A minibinder at the surface of a clostridial UPF0102 protein

The surface this binder covers is one face of a helix, with neighbouring loops and a strand, on the UPF0102 protein GXZ75_09325 from Clostridia. Arginines and other polar side chains lie there beside a nonpolar patch of methionine, leucine, valine and phenylalanine.

The target sequence is: MTFTRLATGKKGEDEAVKELLRRGYHIITRNYRCRFGEIDIIGEKNHQLVFIEVKTRTTLAFGLPQENVNYRKQTKIRRVAQMYLVETRQFHRDISFCVVAVQLNREGKIINIEVIEEAF

The starting binder, 94 residues long, is: DLIRDMESIMEEVKRALRSNSSRKTIRQVIDKAIAILFYVLRVEDPSPEEKKEFKRLERELYRLLRELIEKAKDQGIGEEYKEVMEELEEEIEQ

Folding the sequences together gives this model.
């Protein structure tokens, strides 16, 4: 299941990029890492830097609550964003945080993509 | 120019302190202020003149930032910055 999970995660991220592009985002970089953690996608829309986490899930039952980025992860992503501003010297840029939820069926087919802007 | 950037961000903090800014705006200002403070604290081999100006500006900006975070508690903002603000304080006092 590890290789299946890796392939599913990459497919989820690739589909997230396609959806973001369709919504008018510009993709700056993917898989940005620093000592505080990592972020899946850094993009730009309306002159705002957007830090984007992709969550890929498989639902076996209907009606399950959507997963949110927990508080600890949110704090880590905010620290990563702060470091990105440091490294790129973009201290005047407004930033926001976005979650892209990718839902797969058992066959790994994407059945839904939800973009949650200003998620936290 | 880093000094100009610090002064610009300080003006954003002052503006947020004296107005009714949204939670989103307050968080953006806090995040930018934190970022530039860490950058300035880690500048390697500043000239004596730069070091003097950086020290003055970083202490002033940190003070303003603490004030903004304290005001922002009324809007439910602050807990997410506790650890990073402690880290900043330690570096500034060195």
């Amino acid at each position: 299941m590890t290789f299946t999970r890796l392939a599913t995660g990459k497919k989820g991220e690739d589909e997230a990029v396609k959806e973001l592009l369709r919504r008018g985002y510009h993709i700056i970089t993917r898989n940005y890492r620093c000592r505080f953690g990592e972020i899946d996608i850094i993009g730009e829309k309306n002159h705002q830097l957007v830090f984007i986490e992709v969550k890929t899930r498989t639902t076996l039952a209907f009606g399950l609550p959507q997963e949110n980025v927990n508080y600890r992860k949110q704090t880590k992503i905010r620290r990563v964003a702060q470091m990105y501003l440091v490294e790129t010297r973009q201290f005047h840029r407004d930033i926001s945080f976005c979650v892209v939820a990718v839902q797969l069926n058992r066959e790994g087919k994407i059945i839904n993509i939800e973009v949650i802007e200003e998620a936290f | 120019d880093l000094i100009r950037d610090m002064e610009s961000i300080m003006e954003e903090v002052k503006r947020a302190l004296r107005s009714n800014s949204s939670r989103k705006t307050i968080r953006q200002v806090i995040d930018k202020a934190i970022a530039i403070l860490f950058y300035v604290l880690r500048v390697e081999d500043p000239s004596p003149e730069e070091k003097k100006e950086f020290k003055r500006l970083e202490r002033e900006l940190y003070r303003l930032l603490r004030e903004l975070i304290e005001k922002a508690k009324d809007q439910g903002i602050g807990e997410e910055y506790k650890e990073v603000m402690e880290e900043l304080e330690e570096e500034i006092e060195q």

The binder's second helix supplies most of the interface, reaching target residues that include Arg78, Gln82, Phe91 and Asp94, while its fourth helix meets the target around Tyr71 and Arg79. All structures and binding outcomes here are computed, not measured. Each design makes replacements in the running best, which at first is the starting binder.

The first design has tyrosine in place of Glu87. The predicted verdict is a greatly impaired binder. The glutamate, on the fourth helix, forms salt bridges with the target's Arg35 and Arg79, which a neutral ring cannot do. Lost charge pairing is a plausible cause, but the new complex is too uncertain to show where the tyrosine goes.

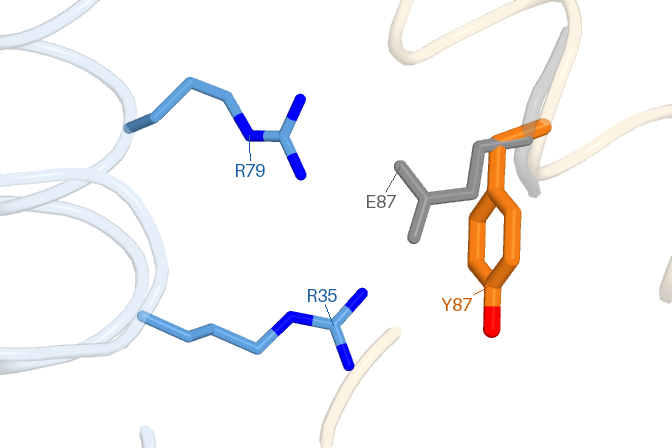
Tyrosine (orange) in place of Glu87 (gray), with target Arg35 and Arg79 (blue). These views use one predicted model apiece and draw its polar contacts as dashes; the discussion ignores those that don't recur across predictions.

With asparagine in place of Lys24 and leucine in place of Arg27, predicted recognition of the target improves over the running best. Both sit early in the second helix. Asparagine gives up the lysine's salt bridge to target Glu118 and only grazes Glu118 and Phe120. Leucine rests against target Arg78, where the old arginine put two positive charges close together. Relief of that repulsion may outweigh the lost bridge, though neither replacement is tested alone. Both are carried forward.

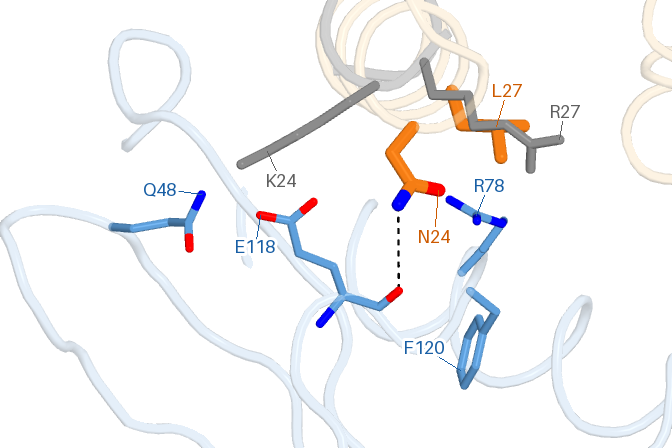
Asparagine in place of Lys24 and leucine in place of Arg27, with target Gln48, Arg78, Glu118 and Phe120.

Were the binder to take on phenylalanine in place of Lys32, the expected result would be weaker binding. The lysine, midway along the second helix, pairs with target Asp94. The ring instead lies against target Val86 and Phe91, the binder shifts, and its Gln28 lets go of target Asp94 and Ile95. The new nonpolar contact apparently does not repay the lost polar ones.

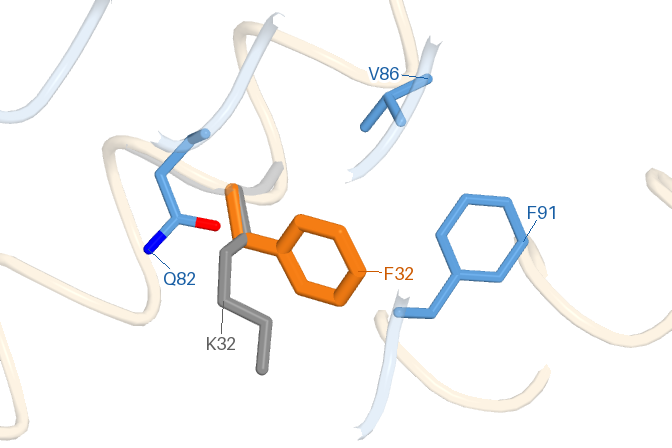
Phenylalanine in place of Lys32, the old binder overlaid on the new pose, with target Gln82, Val86 and Phe91.

For aspartate in place of Glu80, the computed verdict is a severely impaired binder. This fourth-helix glutamate hydrogen bonds to target Tyr71 through both backbone and side chain, and also touches target Thr75. Aspartate keeps the charge but is one carbon shorter, and in a shifted pose it merely brushes target Arg79. Reach seems to matter here.

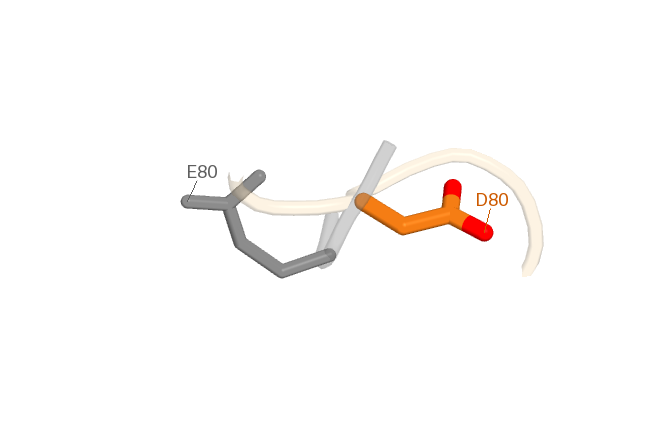
Aspartate in place of Glu80, the old binder overlaid on the new pose.

With leucine in place of Asp5, modelled recognition is about equal to that of the running best. From the first helix, leucine makes fuller contact with target Phe91 than aspartate does, but the binder moves and its Gln28 again leaves target Asp94 and Ile95. Gains and losses may cancel, and the aspartate stays.

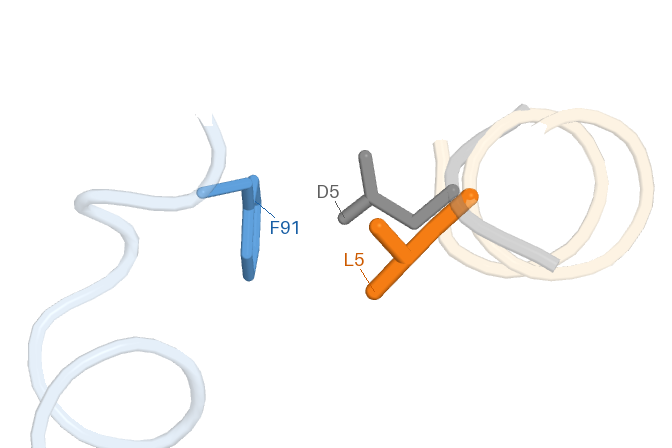
Leucine in place of Asp5, the old binder overlaid on the new pose, with target Phe91.

Putting phenylalanine in place of Leu27 would bring a large predicted loss of binding. Both side chains lean on target Arg78, and the binder's Gln28 even gains contact with target Ile95. The contacts do not explain the loss, although a rigid ring may be harder to accommodate.

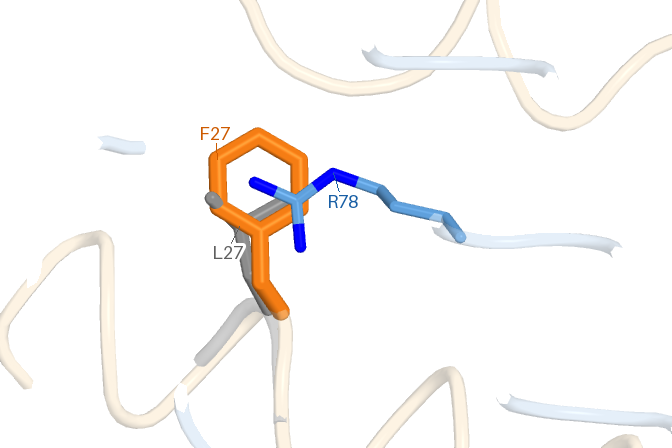
Phenylalanine in place of Leu27, with target Arg78.

Next comes valine in place of Ile36, and the prediction is an improved binder. Valine, one carbon smaller, preserves this second-helix contact with target Phe91. Elsewhere, binder Asp5 settles against the same ring and binder Gln28 against target Ile95, so the trimmed side chain perhaps lets the surfaces seat more closely. This becomes the running best.

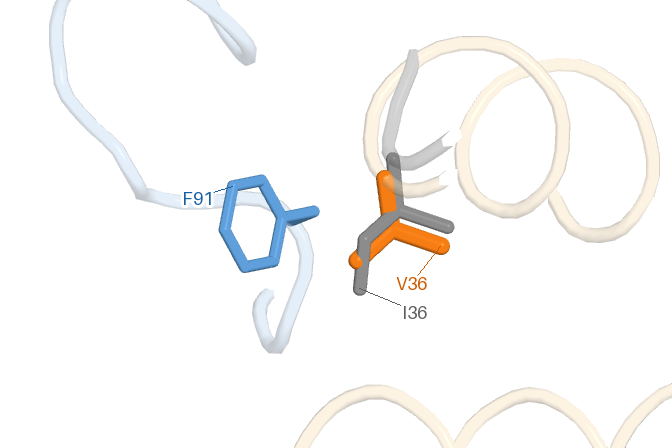
Valine in place of Ile36, with target Phe91.

In the design with leucine in place of Lys32, predicted recognition is poorer than in the running best. Lysine here touches target Arg93 and bridges to Asp94, whereas leucine meets target Gln82 and Phe91 in a displaced pose. As with phenylalanine, removing the charge pair seems to loosen the hold on this target loop.

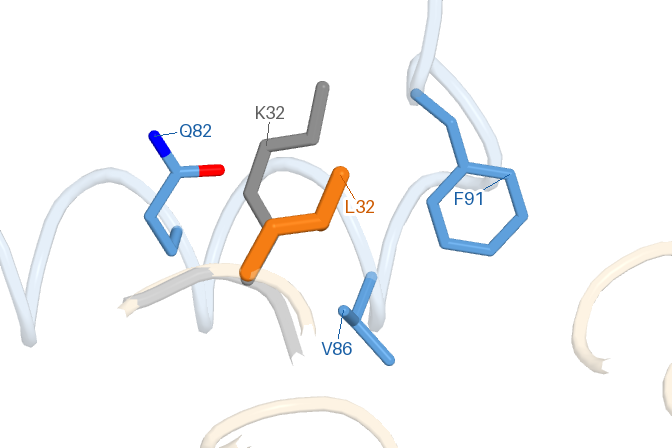
Leucine in place of Lys32, the old binder overlaid on the new pose, with target Gln82, Val86 and Phe91.

Were the binder to carry arginine in place of Lys32, binding would be expected to weaken. The positive charge survives, yet the bridge to target Asp94 does not: the binder shifts and arginine hydrogen bonds to target Gln82. A suitable charge presumably helps only if it reaches its partner.

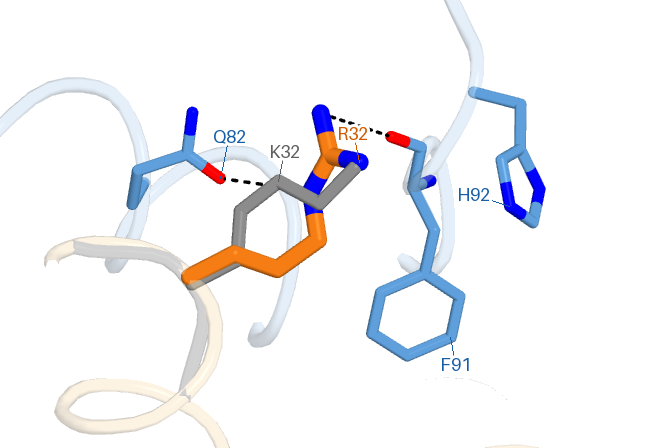
Arginine in place of Lys32, the old binder overlaid on the new pose, with target Gln82, Phe91 and His92.

For leucine in place of Asp31, the modelled verdict is an impaired binder. This second-helix aspartate bridges to target Arg78 and hydrogen bonds to Gln82. Leucine nestles among target Arg78, Gln82, Leu85, Ile95 and Phe97, with a backbone hydrogen bond to Gln82. However, the Arg78 bridge disappears, as does the one from binder Lys32 to target Asp94. Those charge pairs appear to be worth more than the broader packing.

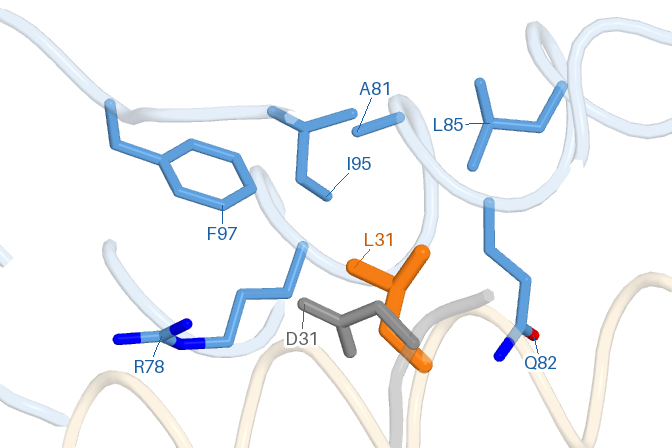
Leucine in place of Asp31, with target Arg78, Gln82, Leu85, Ile95 and Phe97.

With isoleucine in place of Phe38, computed recognition improves over the running best. Late in the second helix, the phenylalanine only skims target Arg79 and Val86. The smaller, branched isoleucine fits against target Met83 and Val86, probably a better match of nonpolar shapes. Binder Asn24 also gains a hydrogen bond to target Glu118, and binder Arg42 no longer sits near the like charge of target Arg35. The replacement is kept.

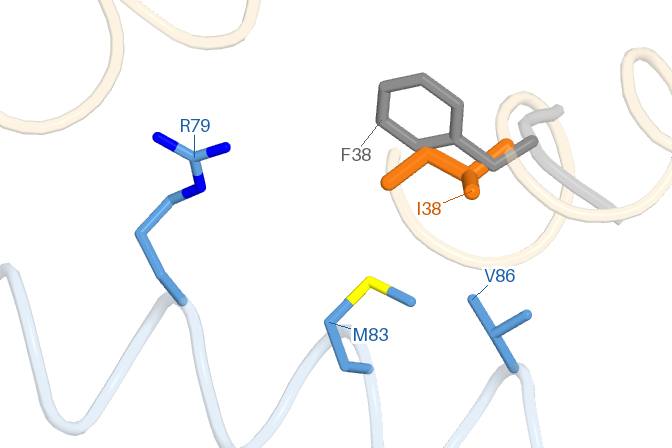
Isoleucine in place of Phe38, with target Arg79, Met83 and Val86.

Taking on valine in place of Ile34 would leave predicted binding essentially unchanged. Either side chain reaches from the second helix to target Gln82, so the extra carbon seems to add little. The running best keeps isoleucine.

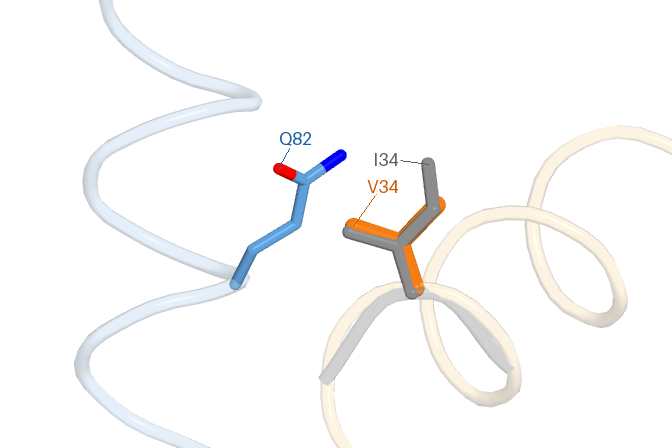
Valine in place of Ile34, with target Gln82.

Tryptophan in place of Ile38 gives, by prediction, an impaired binder. The large ring loses the isoleucine's contact with target Met83 and hardly meets Val86, while binder Tyr81 leaves target Arg78 and binder Arg42 again approaches target Arg35. Together with the original phenylalanine, this suggests that aromatic rings fit this patch poorly.

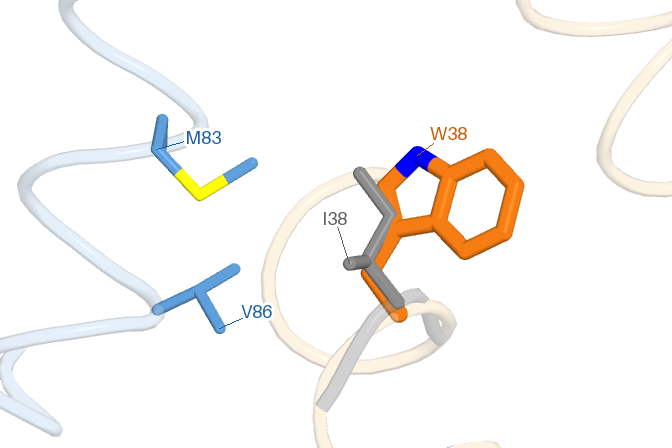
Tryptophan in place of Ile38, with target Met83 and Val86.

With arginine in place of Lys32 and isoleucine in place of Val84, predicted recognition roughly matches the running best. This time arginine keeps the bridge to target Asp94 and adds hydrogen bonds to the target backbone at Phe91, His92 and Arg93. Isoleucine, on the fourth helix, touches target Arg79 as valine does. Lost contacts, between binder Leu27 and target Arg78 and between binder Glu80 and target Thr75, may offset the gains. Binder positions 38 and 84 both differ from the earlier arginine design, so neither can be credited with the milder outcome. The pair is not kept.

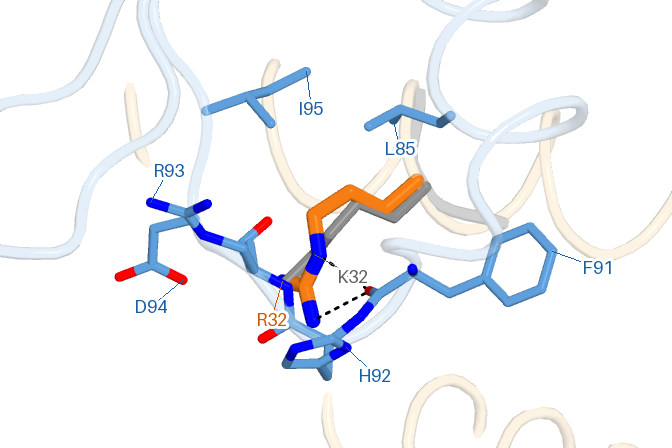
Arginine in place of Lys32, with target Phe91, His92, Arg93 and Asp94.

Were the binder to take on asparagine in place of Gln28 and proline in place of Glu79, little change in binding would be expected. The shorter amide no longer presses against target Ile95, but still hydrogen bonds to its backbone and touches Asp94. Proline, on the fourth helix, rests on target Tyr71 as glutamate does. Most contacts survive, which may explain the tie, and neither replacement is adopted.

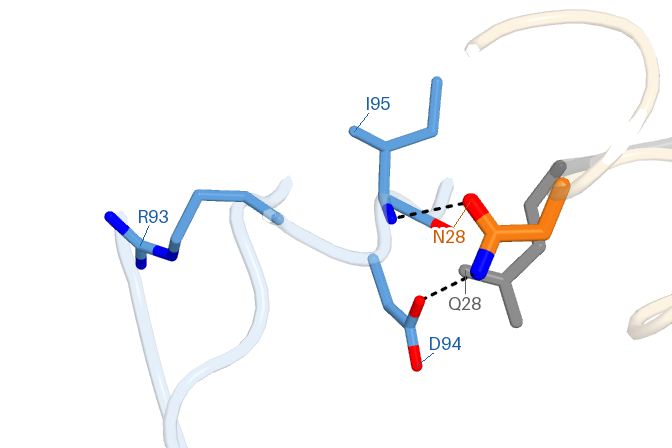
Asparagine in place of Gln28, with target Arg93, Asp94 and Ile95.

For histidine in place of Ile34, the predicted verdict is a greatly impaired binder. Histidine trades packing against target Gln82 for a hydrogen bond to it. Meanwhile binder Asn24 and Tyr39 lose their hydrogen bonds to target Glu118 and Arg89, and binder Asp31 parts from target Ile95. The polar ring may disturb the seating of the whole helix.

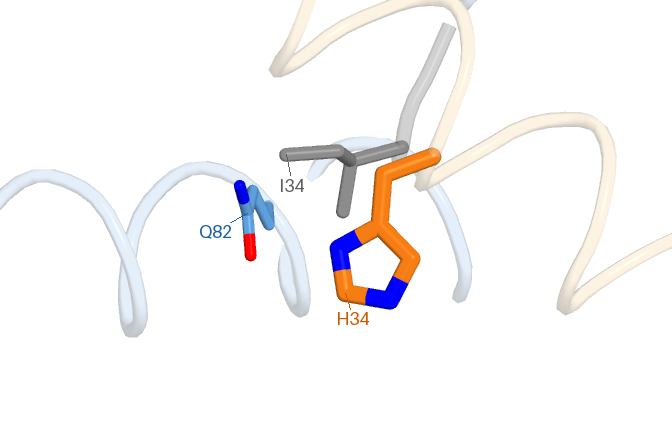
Histidine in place of Ile34, with target Gln82.

The best design overall has asparagine in place of Lys24, leucine in place of Arg27, valine in place of Ile36 and isoleucine in place of Phe38. It is predicted to bind far better than the start, with a confidently modelled interface.

Its sequence is: DLIRDMESIMEEVKRALRSNSSRNTILQVIDKAIAVLIYVLRVEDPSPEEKKEFKRLERELYRLLRELIEKAKDQGIGEEYKEVMEELEEEIEQ

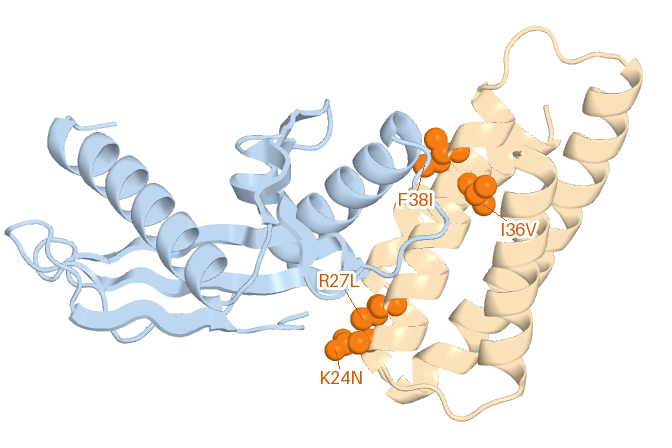
The whole final complex, with the target pale blue, the binder pale orange and the replaced side chains as orange spheres.

The predictions favor a second helix that combines well-placed polar groups with modest aliphatic side chains. On the polar side, binder Asp31 pairs with target Arg78, binder Lys32 pairs with target Asp94, and an amide at position 28 meets the backbone of target Ile95. On the nonpolar side, the binder does best with leucine at 27 against target Arg78, isoleucine or valine at 34 against target Gln82, valine at 36 against target Phe91, and isoleucine at 38 against target Met83 and Val86. On the fourth helix, glutamates are favored at 80, to reach target Tyr71, and at 87, to pair with target Arg79. The predictions argue against aromatic rings at binder positions 27, 34 and 38, uncharged replacements at 31, 32 and 87, and a shorter acid at 80.